# Fitting a minibinder to a putative pterin-4-alpha-carbinolamine dehydratase

The target is a putative pterin-4-alpha-carbinolamine dehydratase from Betaproteobacteria. Its binding site is a mostly helical, largely hydrophobic surface with a tryptophan and a polar edge, which an 80-residue minibinder meets mainly through helices 1 and 4.

Target sequence: MNPLLTQKCKPLEGGQPMGPSEIEAHLRQSDGWTLKDGAIEKTYTFRNYHETMAFVNALAWIAHAEDHHPDLLVKYSSCQVRFNTHSVGGISINDFICAAKADALLG

Starting binder: SKELRELFKQIELHAIALALVLRKEKDPKIAKKMEELLRKFAKTRNKEQFEETKSKAEEVAKEAGALKRFNKILNIINPQ

Here is the predicted structure of the unmutated complex.
Amino acid sequence: MNPLLTQKCKPLEGGQPMGPSEIEAHLRQSDGWTLKDGAIEKTYTFRNYHETMAFVNALAWIAHAEDHHPDLLVKYSSCQVRFNTHSVGGISINDFICAAKADALLG
Amino acid sequence: SKELRELFKQIELHAIALALVLRKEKDPKIAKKMEELLRKFAKTRNKEQFEETKSKAEEVAKEAGALKRFNKILNIINPQ
Repeated sequence: MNPLLTQKCKPLEGGQPMGPSEIEAHLRQSDGWTLKDGAIEKTYTFRNYHETMAFVNALAWIAHAEDHHPDLLVKYSSCQVRFNTHSVGGISINDFICAAKADALLG
Repeated sequence: SKELRELFKQIELHAIALALVLRKEKDPKIAKKMEELLRKFAKTRNKEQFEETKSKAEEVAKEAGALKRFNKILNIINPQ
């Protein structure tokens, strides 16, 4: 079990973003996630729009519960998910917590 | 009302979880049952209807060997 699945996102006001080595360590445990343009991102693929939107709606519930929201690019059979943490100006543990929960929807 | 909002939340969460379970279902007879239950969730308007449809969804998920998966998804999208 990924230990991030049991963690909750917390407000990080006044915190510092993760450094490059910590980000890389988490990405190695986050299959398919990459760092690009200041966010971690992954694109999920589906068979049709119904499956795609089921994932999108599940992810919306996670984002609401965690009070931590991704940017999404939703297509007929794919969804690109991007997480970052504006309050620290970079990547935080919250981004990886939510990435782990998104992956678990499909695992 | 607060009770009605909670009911519609629970309907939506269960429909989402069932749809994600259906995504991986390979038996067309079981998949058809799940599709019918998804439509039934969409028509559910009260707690009695919800509890009946939920119970049937759990039975079908168990038949599919997916009940643990169904409950895991529910816990991820609606943590206690």

Every structure and every verdict on binding here comes from prediction, not measurement. Each variant is made from the best design so far, the incumbent, and compared with it.

## Helix 1 and the target's tryptophan

What happens when L13Y puts an aromatic ring on the binder's helix 1? The mutation is expected to reduce affinity. Leu13 rests against the target's Trp61, as does the tyrosine, and binder Arg69 gains a contact with target Leu106. These contacts do not explain the loss.

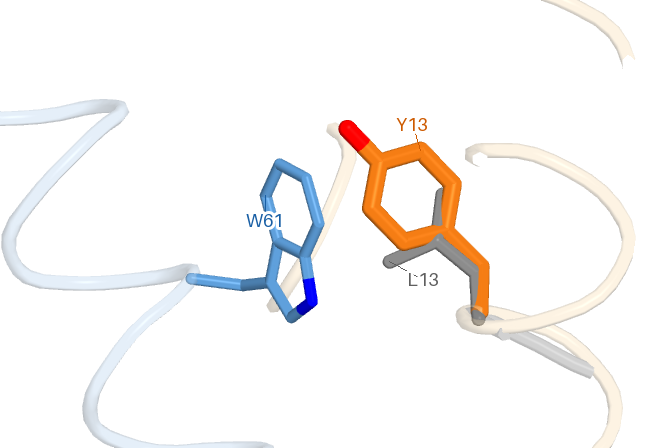
L13Y beside target Trp61, with the old side chain in gray, the new one in orange and the target in blue. Only one of the repeated predictions is pictured each time, with dashes for its possible hydrogen bonds; a bond that most other predictions lack is treated as absent in the text.

How does a charge reversal next door, E12K, fare? It brings a predicted loss. Binder Glu12 lies against target Trp61 and hydrogen-bonds to it, whereas lysine finds no lasting contact. A carboxylate can accept a hydrogen bond from the indole NH and lysine cannot, which probably accounts for the difference.

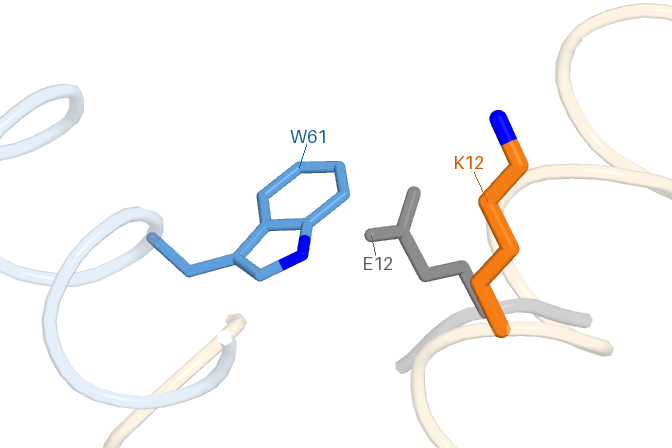
E12K beside target Trp61.

What does A19P do further along helix 1? Predicted affinity falls. Binder Ala19 only grazes target Ala54, and proline grazes His50 instead. The binder's Arg23 loses its hydrogen bond to the target's Thr45 backbone and its salt bridge with Glu51, while binder Lys24 lets go of the target's Leu106 backbone. Proline lacks the amide hydrogen a helix relies on, so it may distort this stretch.

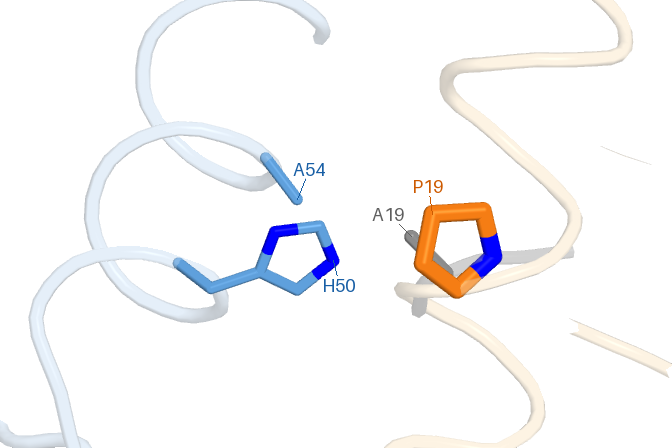
A19P with target His50 and Ala54.

## The hydrophobic face

Does it matter if I77L swaps one isomer for another on helix 4? Yes, this is expected to reduce affinity. Both side chains touch target Ala58 and Trp61, but binder Leu20 loses target Phe55 and binder Pro79 loses target Ala65. Moving the branch outward along the side chain may change how the binder sits.

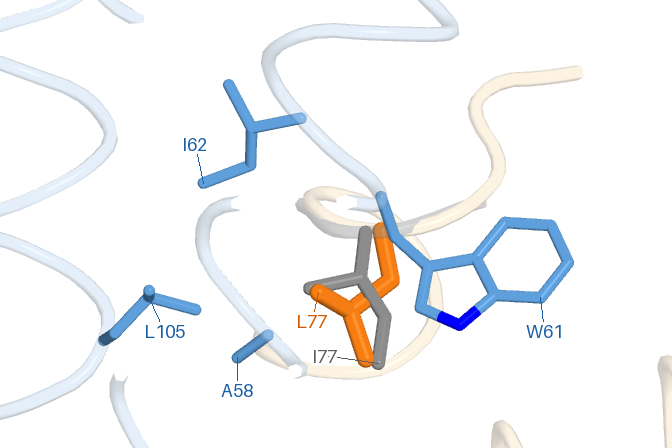
I77L among target Ala58, Trp61, Ile62 and Leu105.

And the opposite swap on helix 1, L20I? It gives a predicted loss. Binder Leu20 reaches target Ala54, Phe55 and Leu105, while isoleucine keeps only Leu105. Branching close to the backbone seems to cover this nonpolar patch less well.

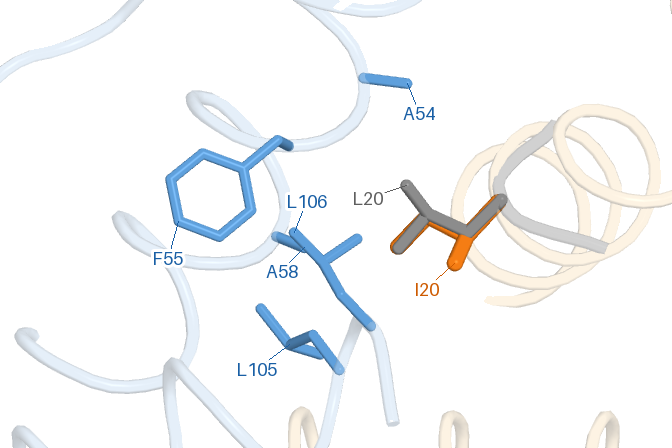
L20I with target Ala54, Phe55 and Leu105.

What comes of a polar side chain on the same helix, with L13N? Affinity is expected to drop. Asparagine stays against target Trp61 and adds a hydrogen bond to it. That bond may not repay the cost of stripping water from an amide and giving up leucine's nonpolar surface.

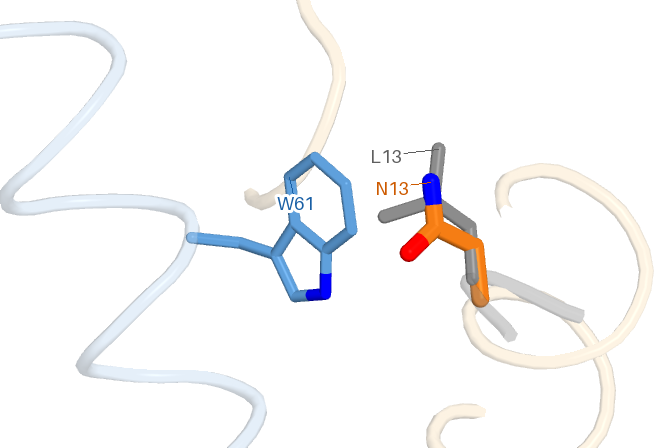
L13N next to target Trp61.

## Helix 4 and the loop beyond it

How does P79F, in the binder's terminal loop, affect things? The result is a predicted loss. Phenylalanine touches target Ala65 just as proline does, so the larger ring finds no new partner. Proline's rigidity may help hold the loop in place, though the contacts leave the cause open.

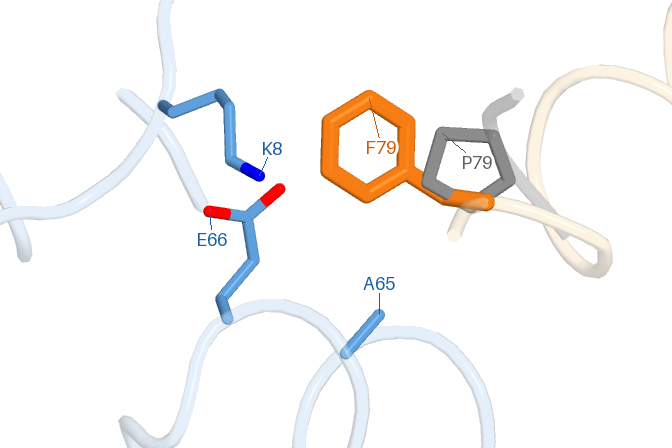
P79F with target Lys8, Ala65 and Glu66.

What if R69L takes a charge off helix 4? Predicted affinity is about unchanged, and the starting design remains the incumbent. Binder Arg69 hydrogen-bonds to the backbone of target Ala104 and Leu105, whereas leucine merely brushes Ala104 and Gly107. Binder Arg23 also loses its Thr45 hydrogen bond, Phe46 contact and Glu51 salt bridge with the target. New packing between binder Ile73 and target Leu105 may compensate.

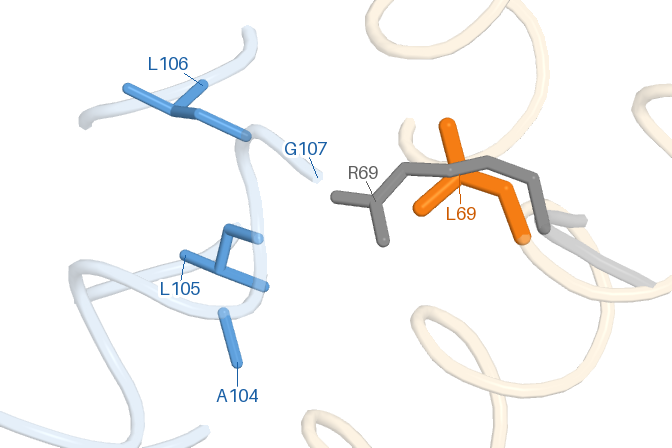
R69L near target Ala104, Leu105, Leu106 and Gly107.

## Around the target's Trp61, Ile62 and Ala65

What follows when L13A trims a helix 1 side chain to a methyl group? This is expected to reduce affinity. Alanine still touches target Trp61, joined by binder Asn78, but binder Arg23 loses its bonds to target Thr45 and Glu51, and binder Pro79 leaves target Ala65. Together with tyrosine and asparagine, this suggests that position 13 suits a medium-sized aliphatic residue.

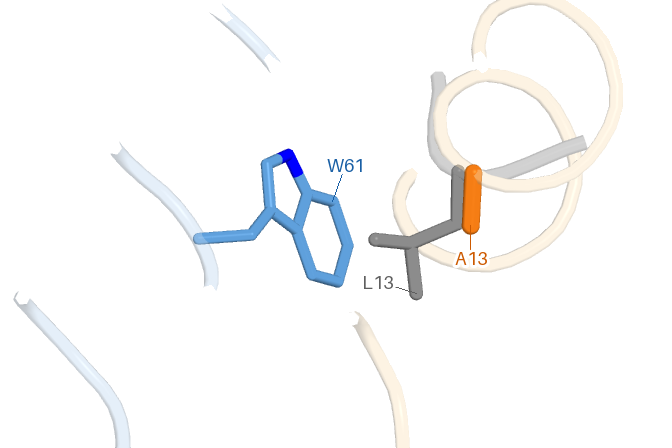
L13A beside target Trp61.

How does helix 4 respond to I76E? The predicted loss is large. Binder Ile76 nestles against target Ile62, Ala104 and Leu105; with glutamate, the binder can no longer be placed reliably on the target. Burying a charge among nonpolar side chains is the likely problem.

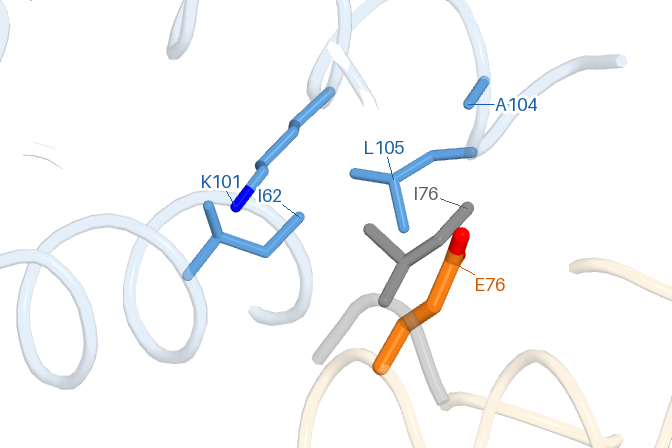
I76E with target Ile62, Lys101, Ala104 and Leu105.

What about a branched residue in the terminal loop, P79I? It is expected to reduce affinity sharply. The contact with target Ala65 survives, while binder Arg23 loses its salt bridge to target Glu51. That bridge also disappears in the neutral R69L variant, so it hardly explains the size of this loss.

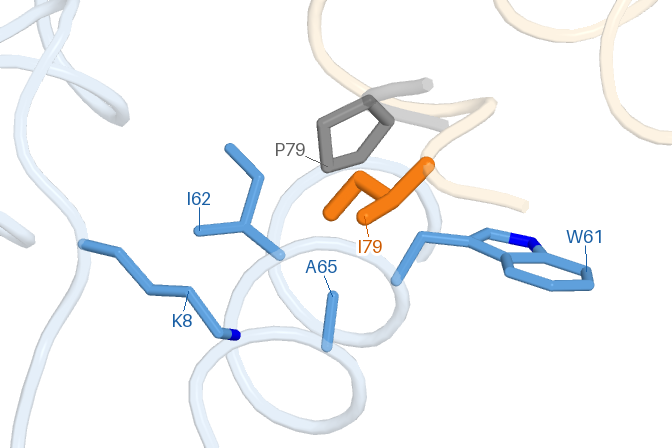
P79I with target Lys8, Trp61, Ile62 and Ala65.

Does shortening a helix 4 side chain with I77V make a difference? Predicted affinity stays about level, so the mutation is not kept. Valine retains isoleucine's contacts with target Ala58 and Trp61, suggesting that the missing methyl group contributes little.

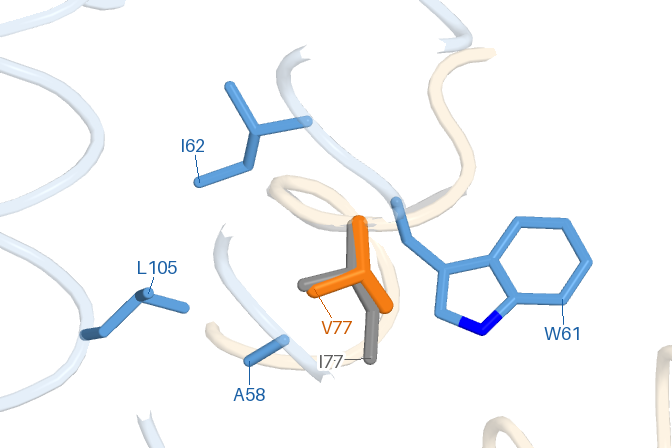
I77V among target Ala58, Trp61, Ile62 and Leu105.

What if I77Y enlarges that side chain instead? A large predicted loss follows. Where isoleucine sits on target Ala58 and Trp61, the tyrosine variant yields no trustworthy bound arrangement. Its rigid ring and polar tip may be hard to accommodate here.

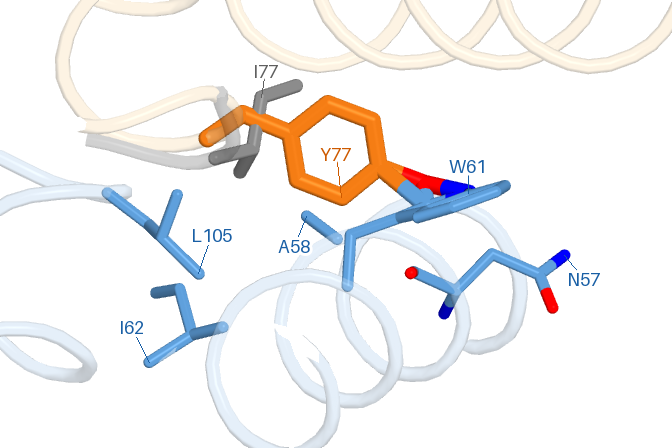
I77Y with target Asn57, Ala58, Trp61, Ile62 and Leu105.

And an unbranched side chain at the same place, I77M? This is expected to enhance affinity greatly, and the variant becomes the incumbent. Methionine touches the same target residues as isoleucine, Ala58 and Trp61, so new partners do not explain the gain. Its flexible chain and polarizable sulfur may settle against the indole better than branched or aromatic side chains can.

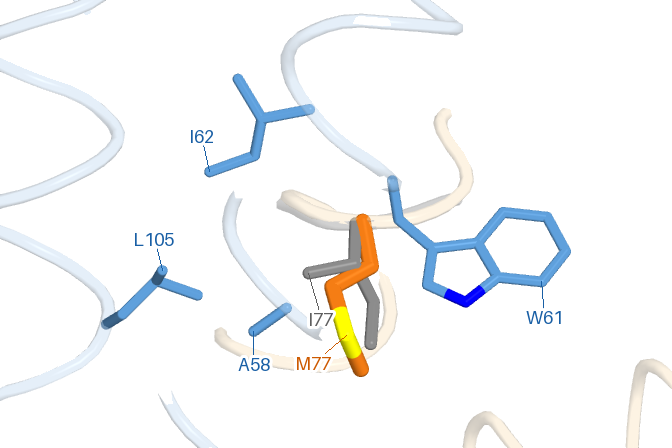
I77M among target Ala58, Trp61, Ile62 and Leu105.

## Along helix 1 to the polar edge

With Met77 in place, what does A15S do on helix 1? It gives a predicted gain and joins I77M in the incumbent. Neither alanine nor serine makes a persistent contact with the target, so the interface offers no explanation.

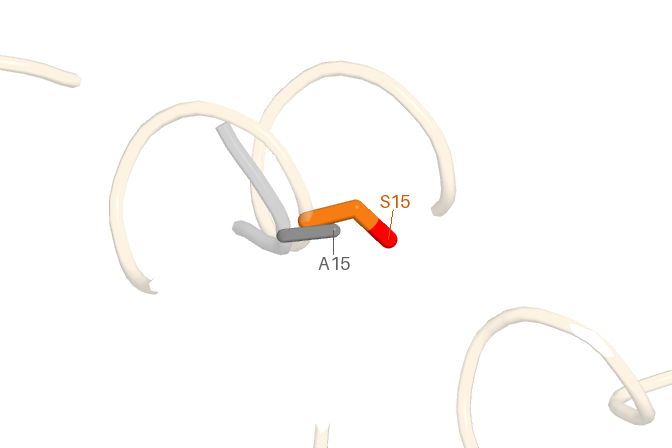
A15S on the binder, with no target residue close enough to be drawn.

How does E12F, which trades an acid for an aromatic ring, compare with this incumbent? Predicted affinity drops steeply. Phenylalanine lies against target Trp61 and also reaches Asn57, but glutamate's hydrogen bond to Trp61 is gone. Lysine forfeits it too, suggesting that an acceptor matters more here than added packing.

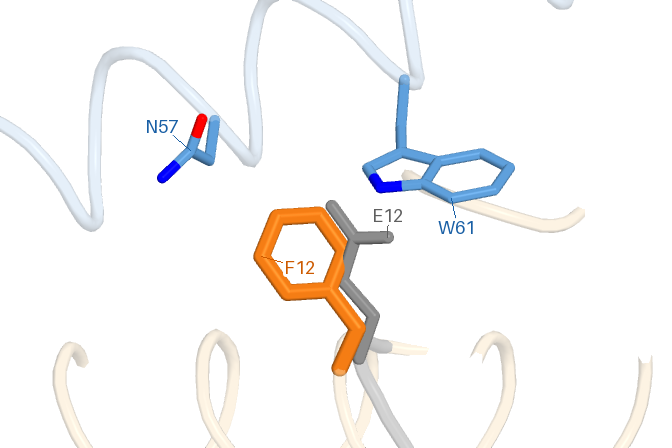
E12F with target Asn57 and Trp61.

What does reversing another helix 1 charge, with R23D, bring? It brings a large predicted loss. In the incumbent, binder Arg23 pairs with target Glu51, hydrogen-bonds to the Thr45 backbone, lies against Phe46 and Leu106, and bonds to Arg47 through its own backbone. Aspartate keeps the Phe46 and Arg47 contacts and adds a bond to the Arg47 backbone, but it loses Thr45 and Leu106 and sets a negative charge against Glu51. Binder Lys24 also loses its bond to target Leu106, which binder Arg69 now touches. Repulsion and shorter reach probably both contribute.

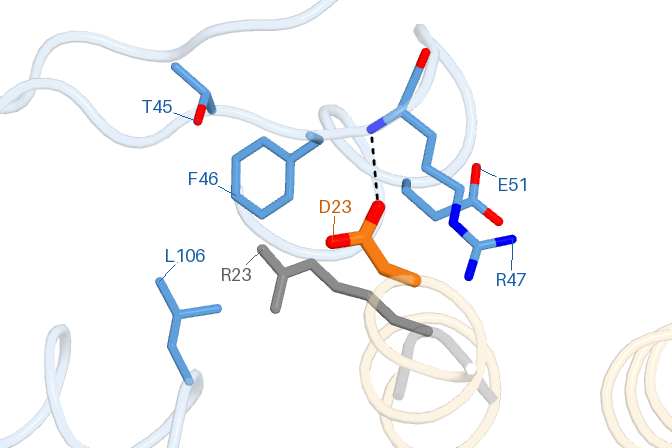
R23D with target Thr45, Phe46, Arg47, Glu51 and Leu106.

## The interface as a whole

The best design is A15S/I77M, with a confidently modelled interface and a large predicted gain over the start.

Its sequence: SKELRELFKQIELHSIALALVLRKEKDPKIAKKMEELLRKFAKTRNKEQFEETKSKAEEVAKEAGALKRFNKILNIMNPQ

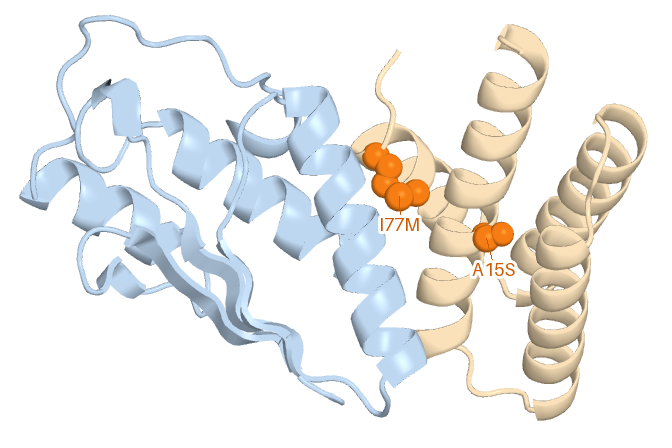
The whole complex, with the target in pale blue, the binder in pale orange and the A15S/I77M side chains as orange spheres.

The predictions favor a binder that surrounds the target's Trp61 with a hydrogen-bond acceptor at position 12, leucine at 13 and a flexible methionine at 77. On the neighboring nonpolar surface they favor binder Leu20 against target Ala54 and Leu105, and binder Ile76 against target Ile62, Ala104 and Leu105. At the edges they prefer the binder's long, positive Arg23 facing target Glu51 and its Pro79 by target Ala65. Binder Ser15 helps for reasons the contacts do not show, and position 69 tolerates leucine.

They disfavor acids at binder positions 23 and 76, proline at 19 within helix 1, and aromatic replacements at 12, 13, 77 and 79. Even swapping leucine and isoleucine at 20 or 77 carries a predicted cost, so side-chain shape appears to matter here alongside hydrophobicity.